# Designing a minibinder for a translational machinery protein from Alphaproteobacteria

Target sequence: MSGHFHAVVWIDHHEARVFHFSASEADTIVVHPKDPVRHIHHKANSIGSGHASEDQEFLQNVTNALADAGAILVTGPANEKNVLVNHIAQHAPALKAKIQGVETLGHPTDGEVLALARKFFWEDHQEPPRVS

Starting binder: SLVARYFARLRRSSLEEIRREAARLERIADRLGPSRKYRVFRSFIARVRAGRLSRRQIEDGLDFYAAMAERAPSPLFRAIERELR

All structures and binding effects described here are computed predictions, not measurements.

## Design 1

What happens when the binder takes Asp60→Glu and Met68→Lys, both in helix 4?

Prediction: The design severely underperforms the parent sequence in silico, with no reliable binding mode. In the parent, Asp60 hydrogen-bonds to target His4 and the Phe5 backbone, while Met68 rests against target Trp122 and His125. A longer acid or a charge beside those rings could be responsible.

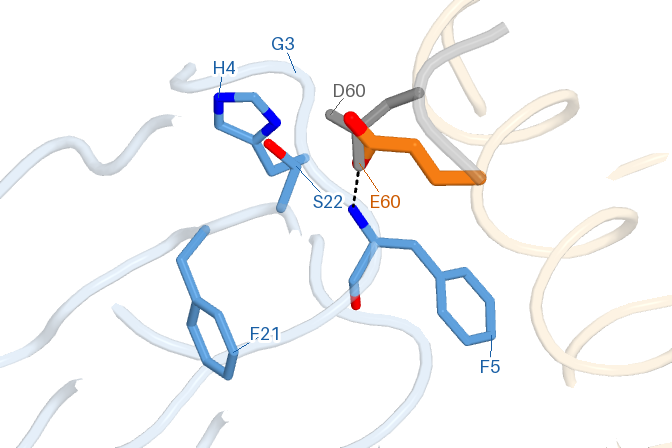
Asp60→Glu near target His4 and Phe5, with the old side chain gray, the new one orange and target residues blue. Dashes in these pictures mark polar contacts in a single prediction; some don't hold up in repeat predictions, and the text doesn't count them.

## Design 2

How does the binder respond to Arg39→Gln and Val40→Glu in helix 3?

Prediction: It falls far behind in silico and has no dependable pose. The original Arg39 bonds to the target's Gln100 backbone, and Val40 nestles among target Gln100, Phe121 and Asp124. Glu40 would put one acid beside another, a plausible but unisolated cause.

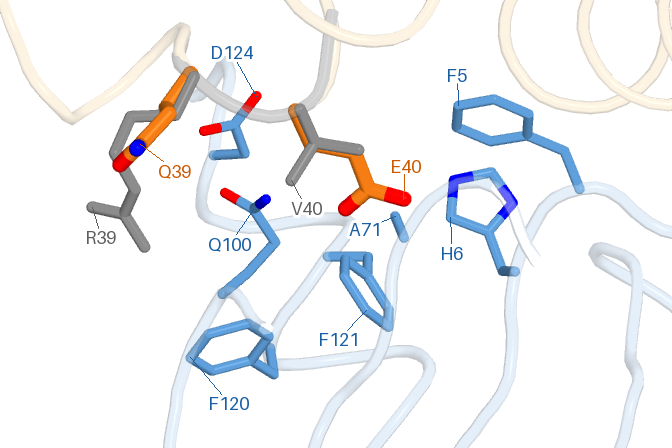
Arg39→Gln and Val40→Glu overlaid on the parent pose, near target Gln100, Phe121 and Asp124.

## Design 3

What about Asp60→Ile in helix 4 with Ala72→Phe in the following loop?

Prediction: This pair underperforms heavily, leaving the docking uncertain. Isoleucine's side chain cannot reproduce Asp60's hydrogen bonds to target His4 and Phe5. Binder Ala72 has no stable target contact, though added bulk there may also matter.

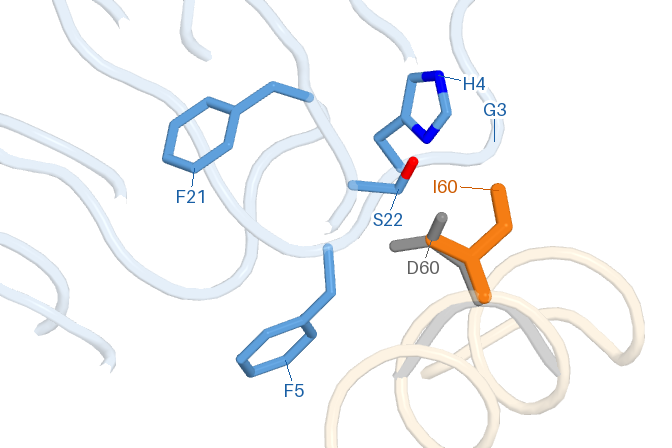
Asp60→Ile overlaid on the parent pose, near target His4 and Phe5.

## Design 4

What does Met68→Gln do alone in helix 4?

Prediction: It matches the parent sequence in silico and is not kept. Glutamine retains contact with target Trp122 and His125, adding hydrogen bonds to His125 and the Phe121 backbone. The site appears to accept a neutral polar group without rewarding it.

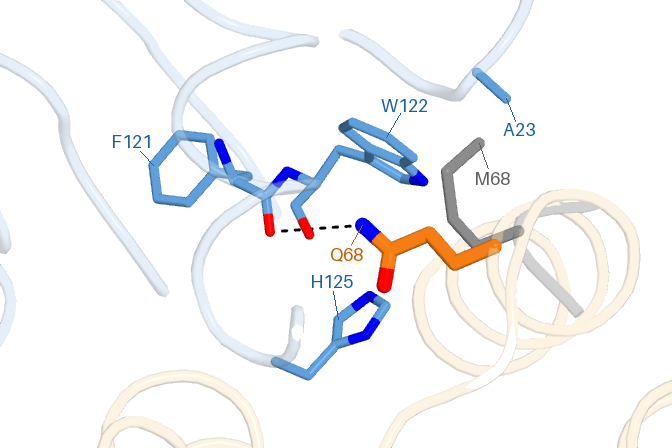
Met68→Gln beside target Phe121, Trp122 and His125.

## Design 5

How do Phe44→Trp in helix 3 and Asp60→Tyr in helix 4 fare?

Prediction: The design underperforms by a wide margin, and no trustworthy complex emerges. Both original residues engage target Phe5, Phe44 through nonpolar contact and Asp60 through a backbone hydrogen bond. Larger rings may crowd this patch.

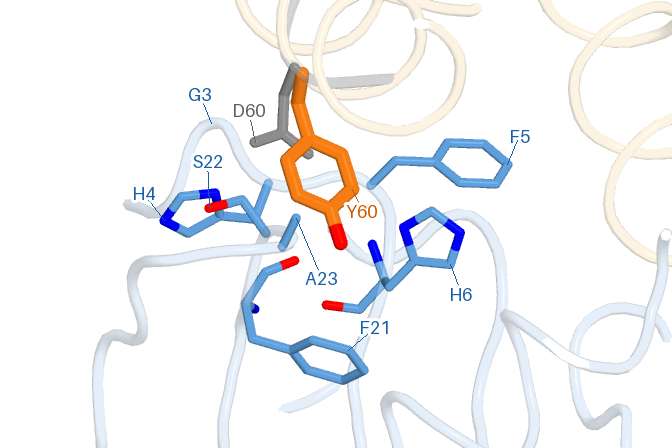
Asp60→Tyr overlaid on the parent pose, near target His4, Phe5 and His6.

## Design 6

What follows from Val40→Glu in helix 3 with Phe64→Tyr in helix 4?

Prediction: Performance drops steeply in silico, without a credible pose. Binder Val40 and Phe64 both lean on target Phe121, and Phe64 also meets His6 and Ala23. Either a charge or a hydroxyl could be costly to bury here.

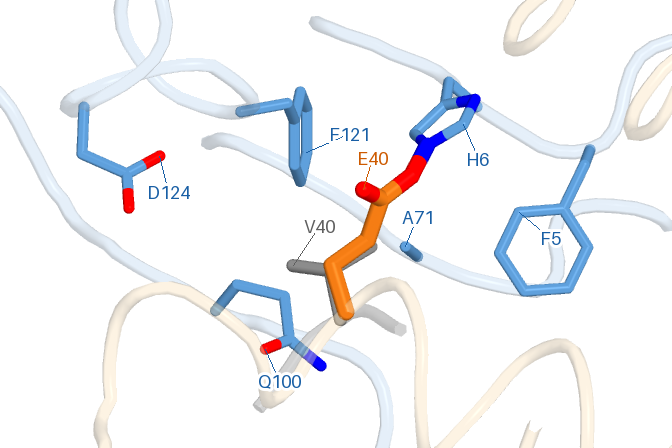
Val40→Glu near target Gln100, Phe121 and Asp124.

## Design 7

And if Phe64→Tyr is paired with Met68→Lys in helix 4?

Prediction: This version also underperforms badly, with its placement unresolved. The parent's nonpolar side chains cover target Phe121, Trp122 and His125. Since Gln68 is tolerated, lysine's charge is more suspect than polarity at 68, but Tyr64 may share the blame.

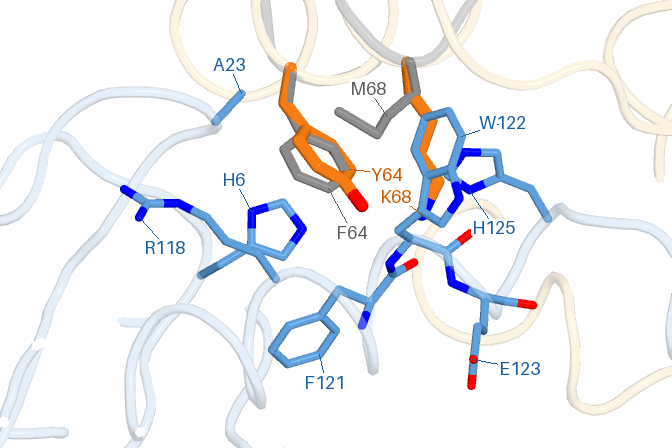
Phe64→Tyr and Met68→Lys overlaid on the parent pose, near target Phe121, Trp122 and His125.

## Design 8

What is the effect of Arg47→Gln in helix 3?

Prediction: It greatly outperforms the parent sequence in silico and takes its place. Arg47 presses against target Lys98, bringing positive charges together. Glutamine probably relieves that repulsion while preserving the hydrogen bond to the target's Gly70 backbone. Binder Gln57 also gains a bond to the target's His4 backbone.

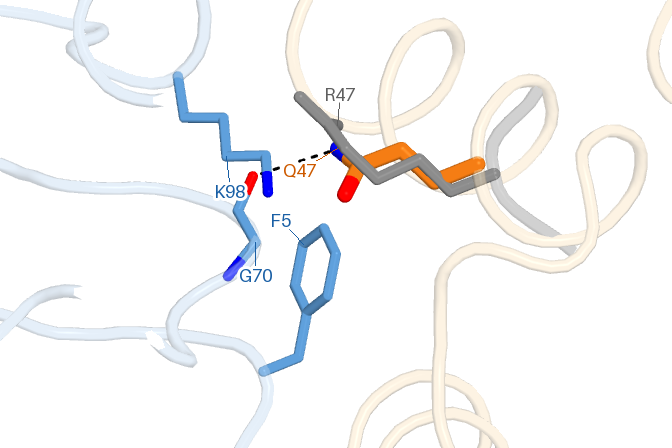
Arg47→Gln beside target Gly70 and Lys98.

## Design 9

With Gln47 carried forward, what do Gly61→Leu in helix 4 and Pro75→His in helix 5 do?

Prediction: Together they underperform sharply. Where the old residues only graze the target, Leu61 now meets target Phe5 and His75 reaches Glu127 and Arg130. However, binder Val40 loses target Asp124 and binder Tyr38 loses target His125, suggesting that the added bulk shifts the interface.

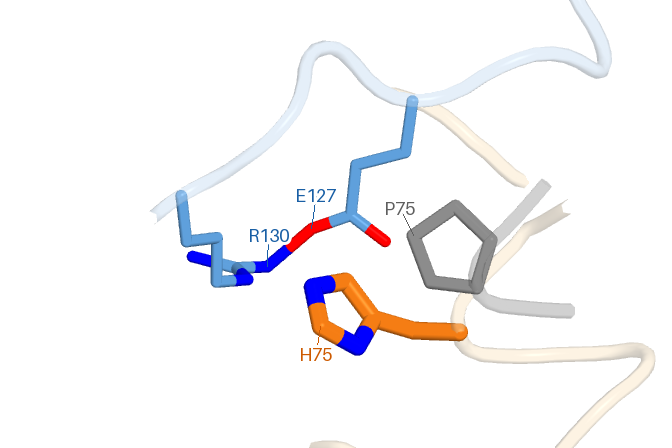
Pro75→His beside target Glu127 and Arg130.

## Design 10

How does the loop mutation Lys37→His compare?

Prediction: The result is level with the parent sequence, so Lys37 stays. Lysine brushes target Asp124 and Pro128, whereas histidine lies against Glu127. Neither contact seems decisive.

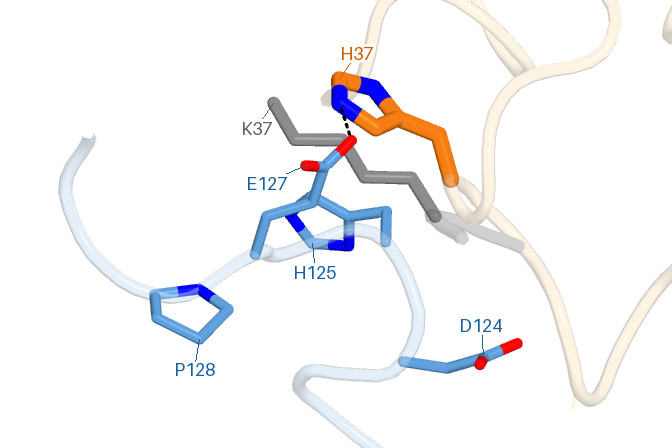
Lys37→His near target Asp124, Glu127 and Pro128.

## Design 11

What comes of Gln57→Glu and Arg71→Met in helix 4?

Prediction: The design substantially underperforms in silico. Glu57 still touches target Gly3 but loses the bonds to the His4 and Asp68 backbones, perhaps because it lacks glutamine's hydrogen-bond donor. Met71 keeps arginine's contact with target Trp122. A new salt bridge from binder Lys37 to target Glu127 does not compensate.

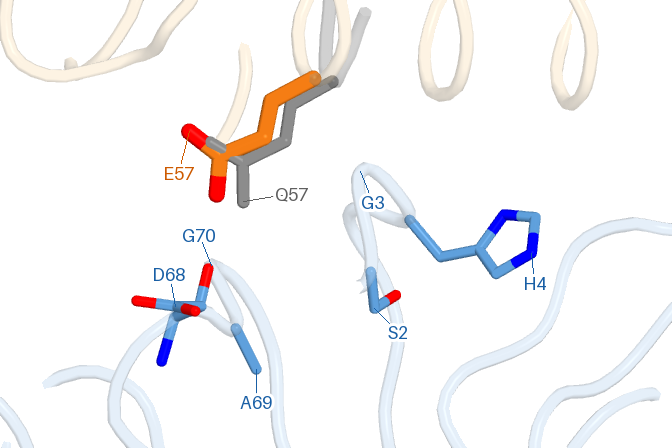
Gln57→Glu near target Gly3, His4 and Asp68.

## Design 12

What does Phe64→Thr do in helix 4?

Prediction: It plainly underperforms the parent sequence. Threonine keeps target His6 and reaches Trp122 but gives up Ala23 and Phe121. Binder Tyr38, Phe41 and Ser74 also lose target His125, so a large ring at 64 may help seat the wider interface.

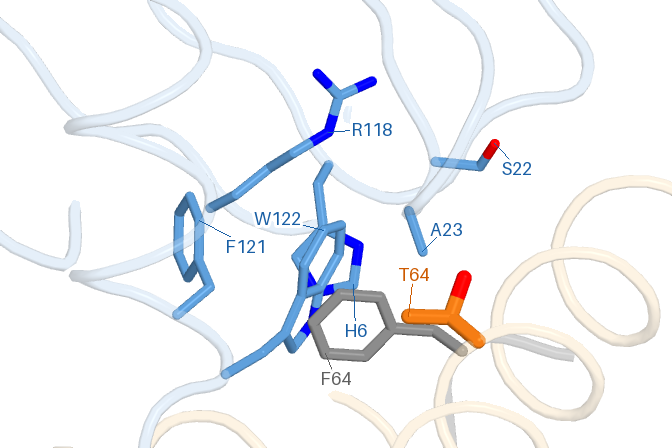
Phe64→Thr among target His6, Ala23, Phe121 and Trp122.

## Design 13

How about the loop mutation Leu53→Phe with Pro75→Glu in helix 5?

Prediction: The pair fares far worse in silico, yielding no convincing pose. Binder Leu53 sits against target Phe5, where a ring might not fit. Pro75 skims target Glu127, which could repel a glutamate.

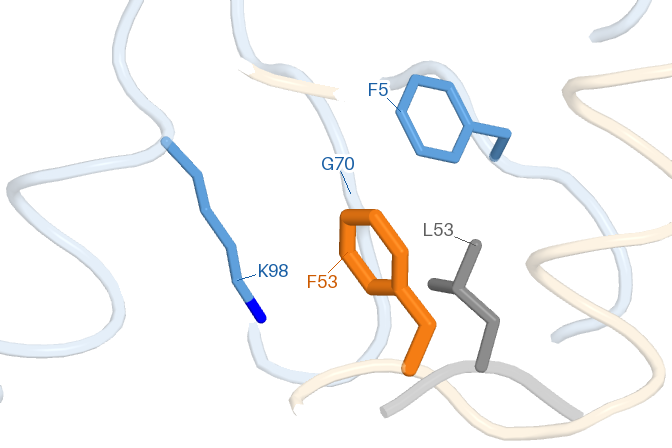
Leu53→Phe near target Phe5, Gly70 and Lys98.

## Design 14

What happens with Arg71→Val in helix 4?

Prediction: Performance is essentially unchanged, and the parent sequence stands. Valine touches target Trp122 as arginine does, so the charge appears dispensable. This points toward Glu57 as the likelier problem in design 11.

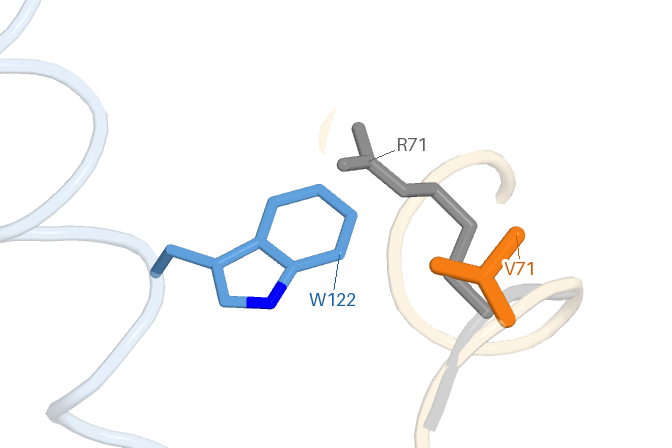
Arg71→Val beside target Trp122.

## Design 15

How do Phe41→Leu and Ser43→Asp behave in helix 3?

Prediction: They underperform dramatically in silico. Leu41 keeps contact with target His125, and Asp43, like serine, only grazes target Gly70 and Gln100. Binder Tyr38 and Ser74 lose His125, but the local contacts do not explain why.

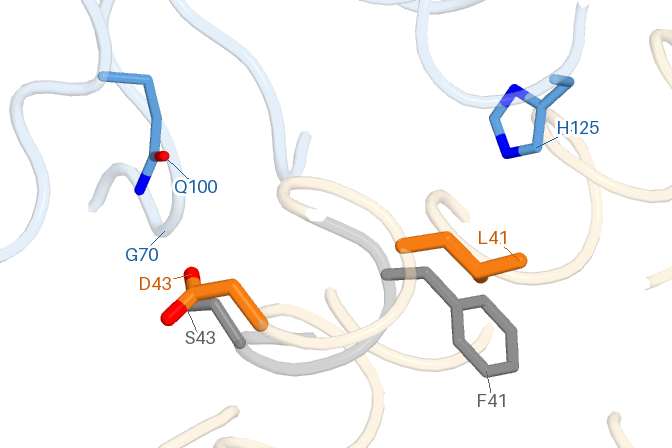
Phe41→Leu and Ser43→Asp near target Gly70, Gln100 and His125.

## Design 16

What results from Asp60→Ala in helix 4 and the loop mutation Pro73→Tyr?

Prediction: The parent sequence clearly outperforms this design. Ala60 touches target His4 but loses the hydrogen bonds to His4 and Phe5, a likely cost. Tyr73 brushes target His125, where proline has no steady contact, and binder Lys37 gains a salt bridge to target Glu127.

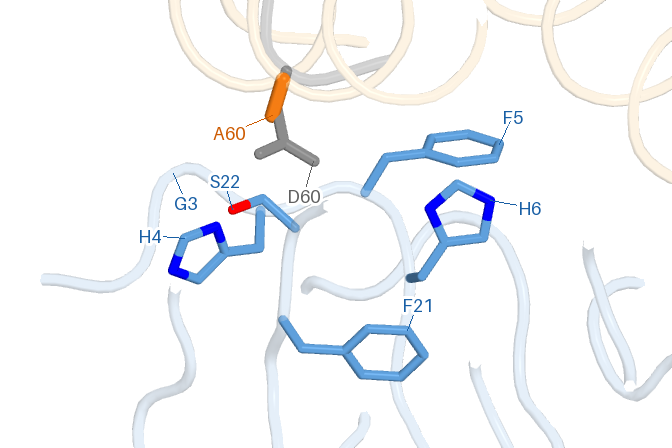
Asp60→Ala near target His4, Phe5 and His6.

## Design 17

What is the effect of Arg39→Lys in helix 3?

Prediction: The two tie in silico, and Arg39 remains. Lysine keeps the bond to the target's Gln100 backbone and trades the side-chain bond for simple contact, while its own backbone bonds to target Asp124. Either long, basic residue seems suitable.

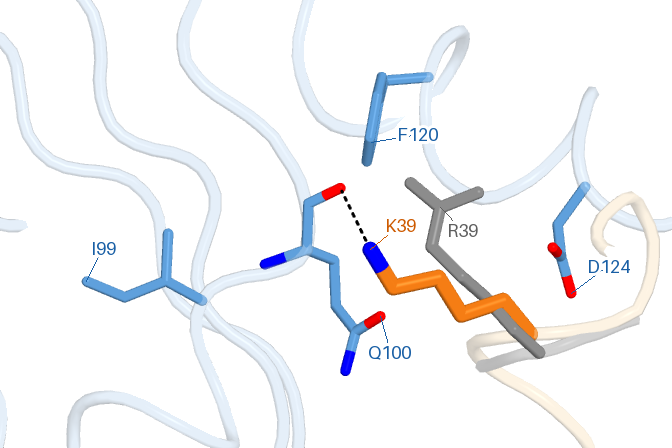
Arg39→Lys beside target Gln100 and Asp124.

## Design 18

What does Asp60→Glu do alone in helix 4?

Prediction: It underperforms drastically. Glutamate preserves the hydrogen bonds to target His4 and Phe5 and adds contact with Ser22. Yet binder Phe41 and Ser74 lose target His125, binder Phe64 loses target Ala23, and binder Gln47 meets target Lys98. The extra methylene may displace the binder, implying that length matters as well as hydrogen bonding.

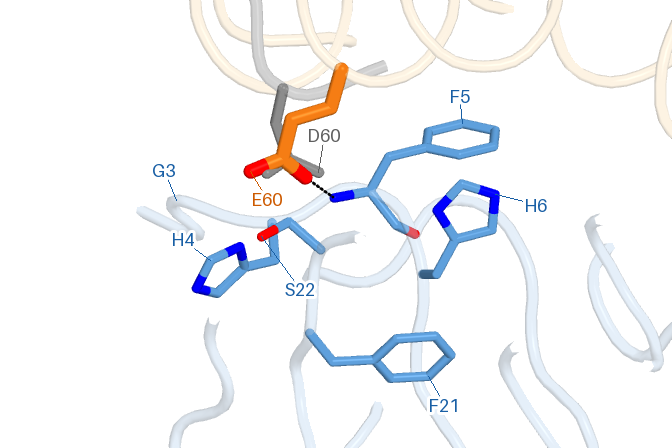
Asp60→Glu near target His4, Phe5 and Ser22.

## Design 19

How do Phe64→Trp and Met68→Gln fare together in helix 4?

Prediction: The design clearly outperforms the parent sequence in silico, and both mutations are kept. Trp64 retains target His6, Ala23 and Phe121 and extends to Phe21, Ser22 and Arg118. Gln68 preserves contact with target Trp122 and His125, although binder Phe41 loses His125. Gln68 alone is neutral on the earlier parent, so the larger ring probably supplies the gain, but it is never tested separately.

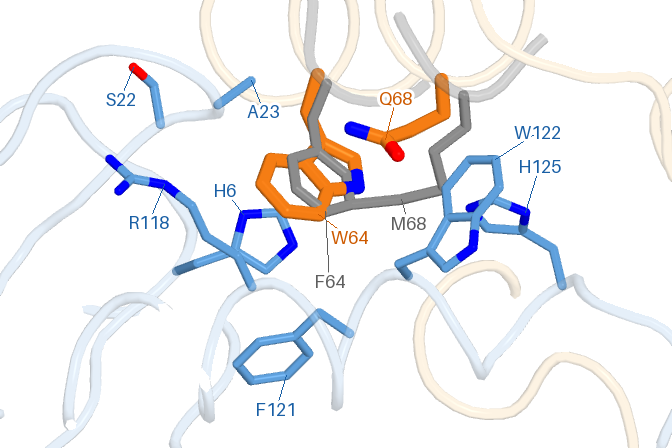
Phe64→Trp and Met68→Gln near target His6, Arg118, Phe121, Trp122 and His125.

## The best design

Design 19 carries Arg47→Gln, Phe64→Trp and Met68→Gln. It far outperforms the starting binder in silico, with a confidently modelled interface.

Final sequence: SLVARYFARLRRSSLEEIRREAARLERIADRLGPSRKYRVFRSFIAQVRAGRLSRRQIEDGLDWYAAQAERAPSPLFRAIERELR

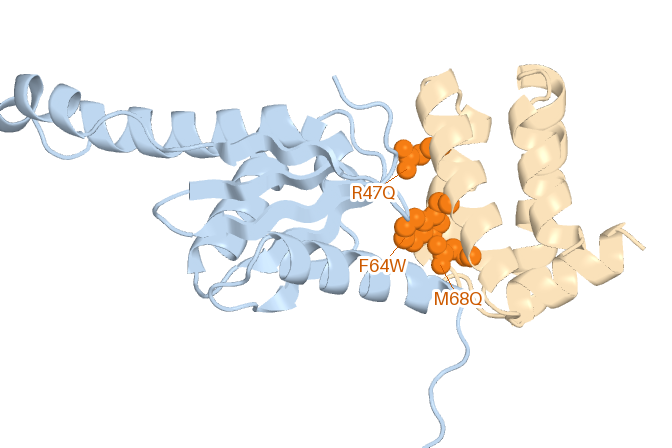
The final complex, with the target pale blue, the binder pale orange and the mutated side chains as orange spheres.

## What the target wants

The predictions favor a large aromatic at binder position 64, with tryptophan spanning the target surface around His6, Arg118 and Phe121. At 47 they favor neutral glutamine, which bonds to the target's Gly70 backbone without opposing Lys98.

Along the target's Gly3–Phe5 segment, the best models keep the binder's short Asp60 and the amide of Gln57, with Phe44 and Leu53 against Phe5. Binder Val40 fits beside target Phe121 and Asp124. Contacts from binder Tyr38 and Ser74 to target His125 look worth preserving, since several weaker designs lose them. There is more freedom at binder positions 37, 39, 68 and 71.

The predictions argue against arginine at 47, a small residue at 64 and a longer acid at 60. Evidence from paired mutations also cautions against acids at 40, 57 and 75, lysine at 68, tyrosine at 64 and extra bulk around target Phe5.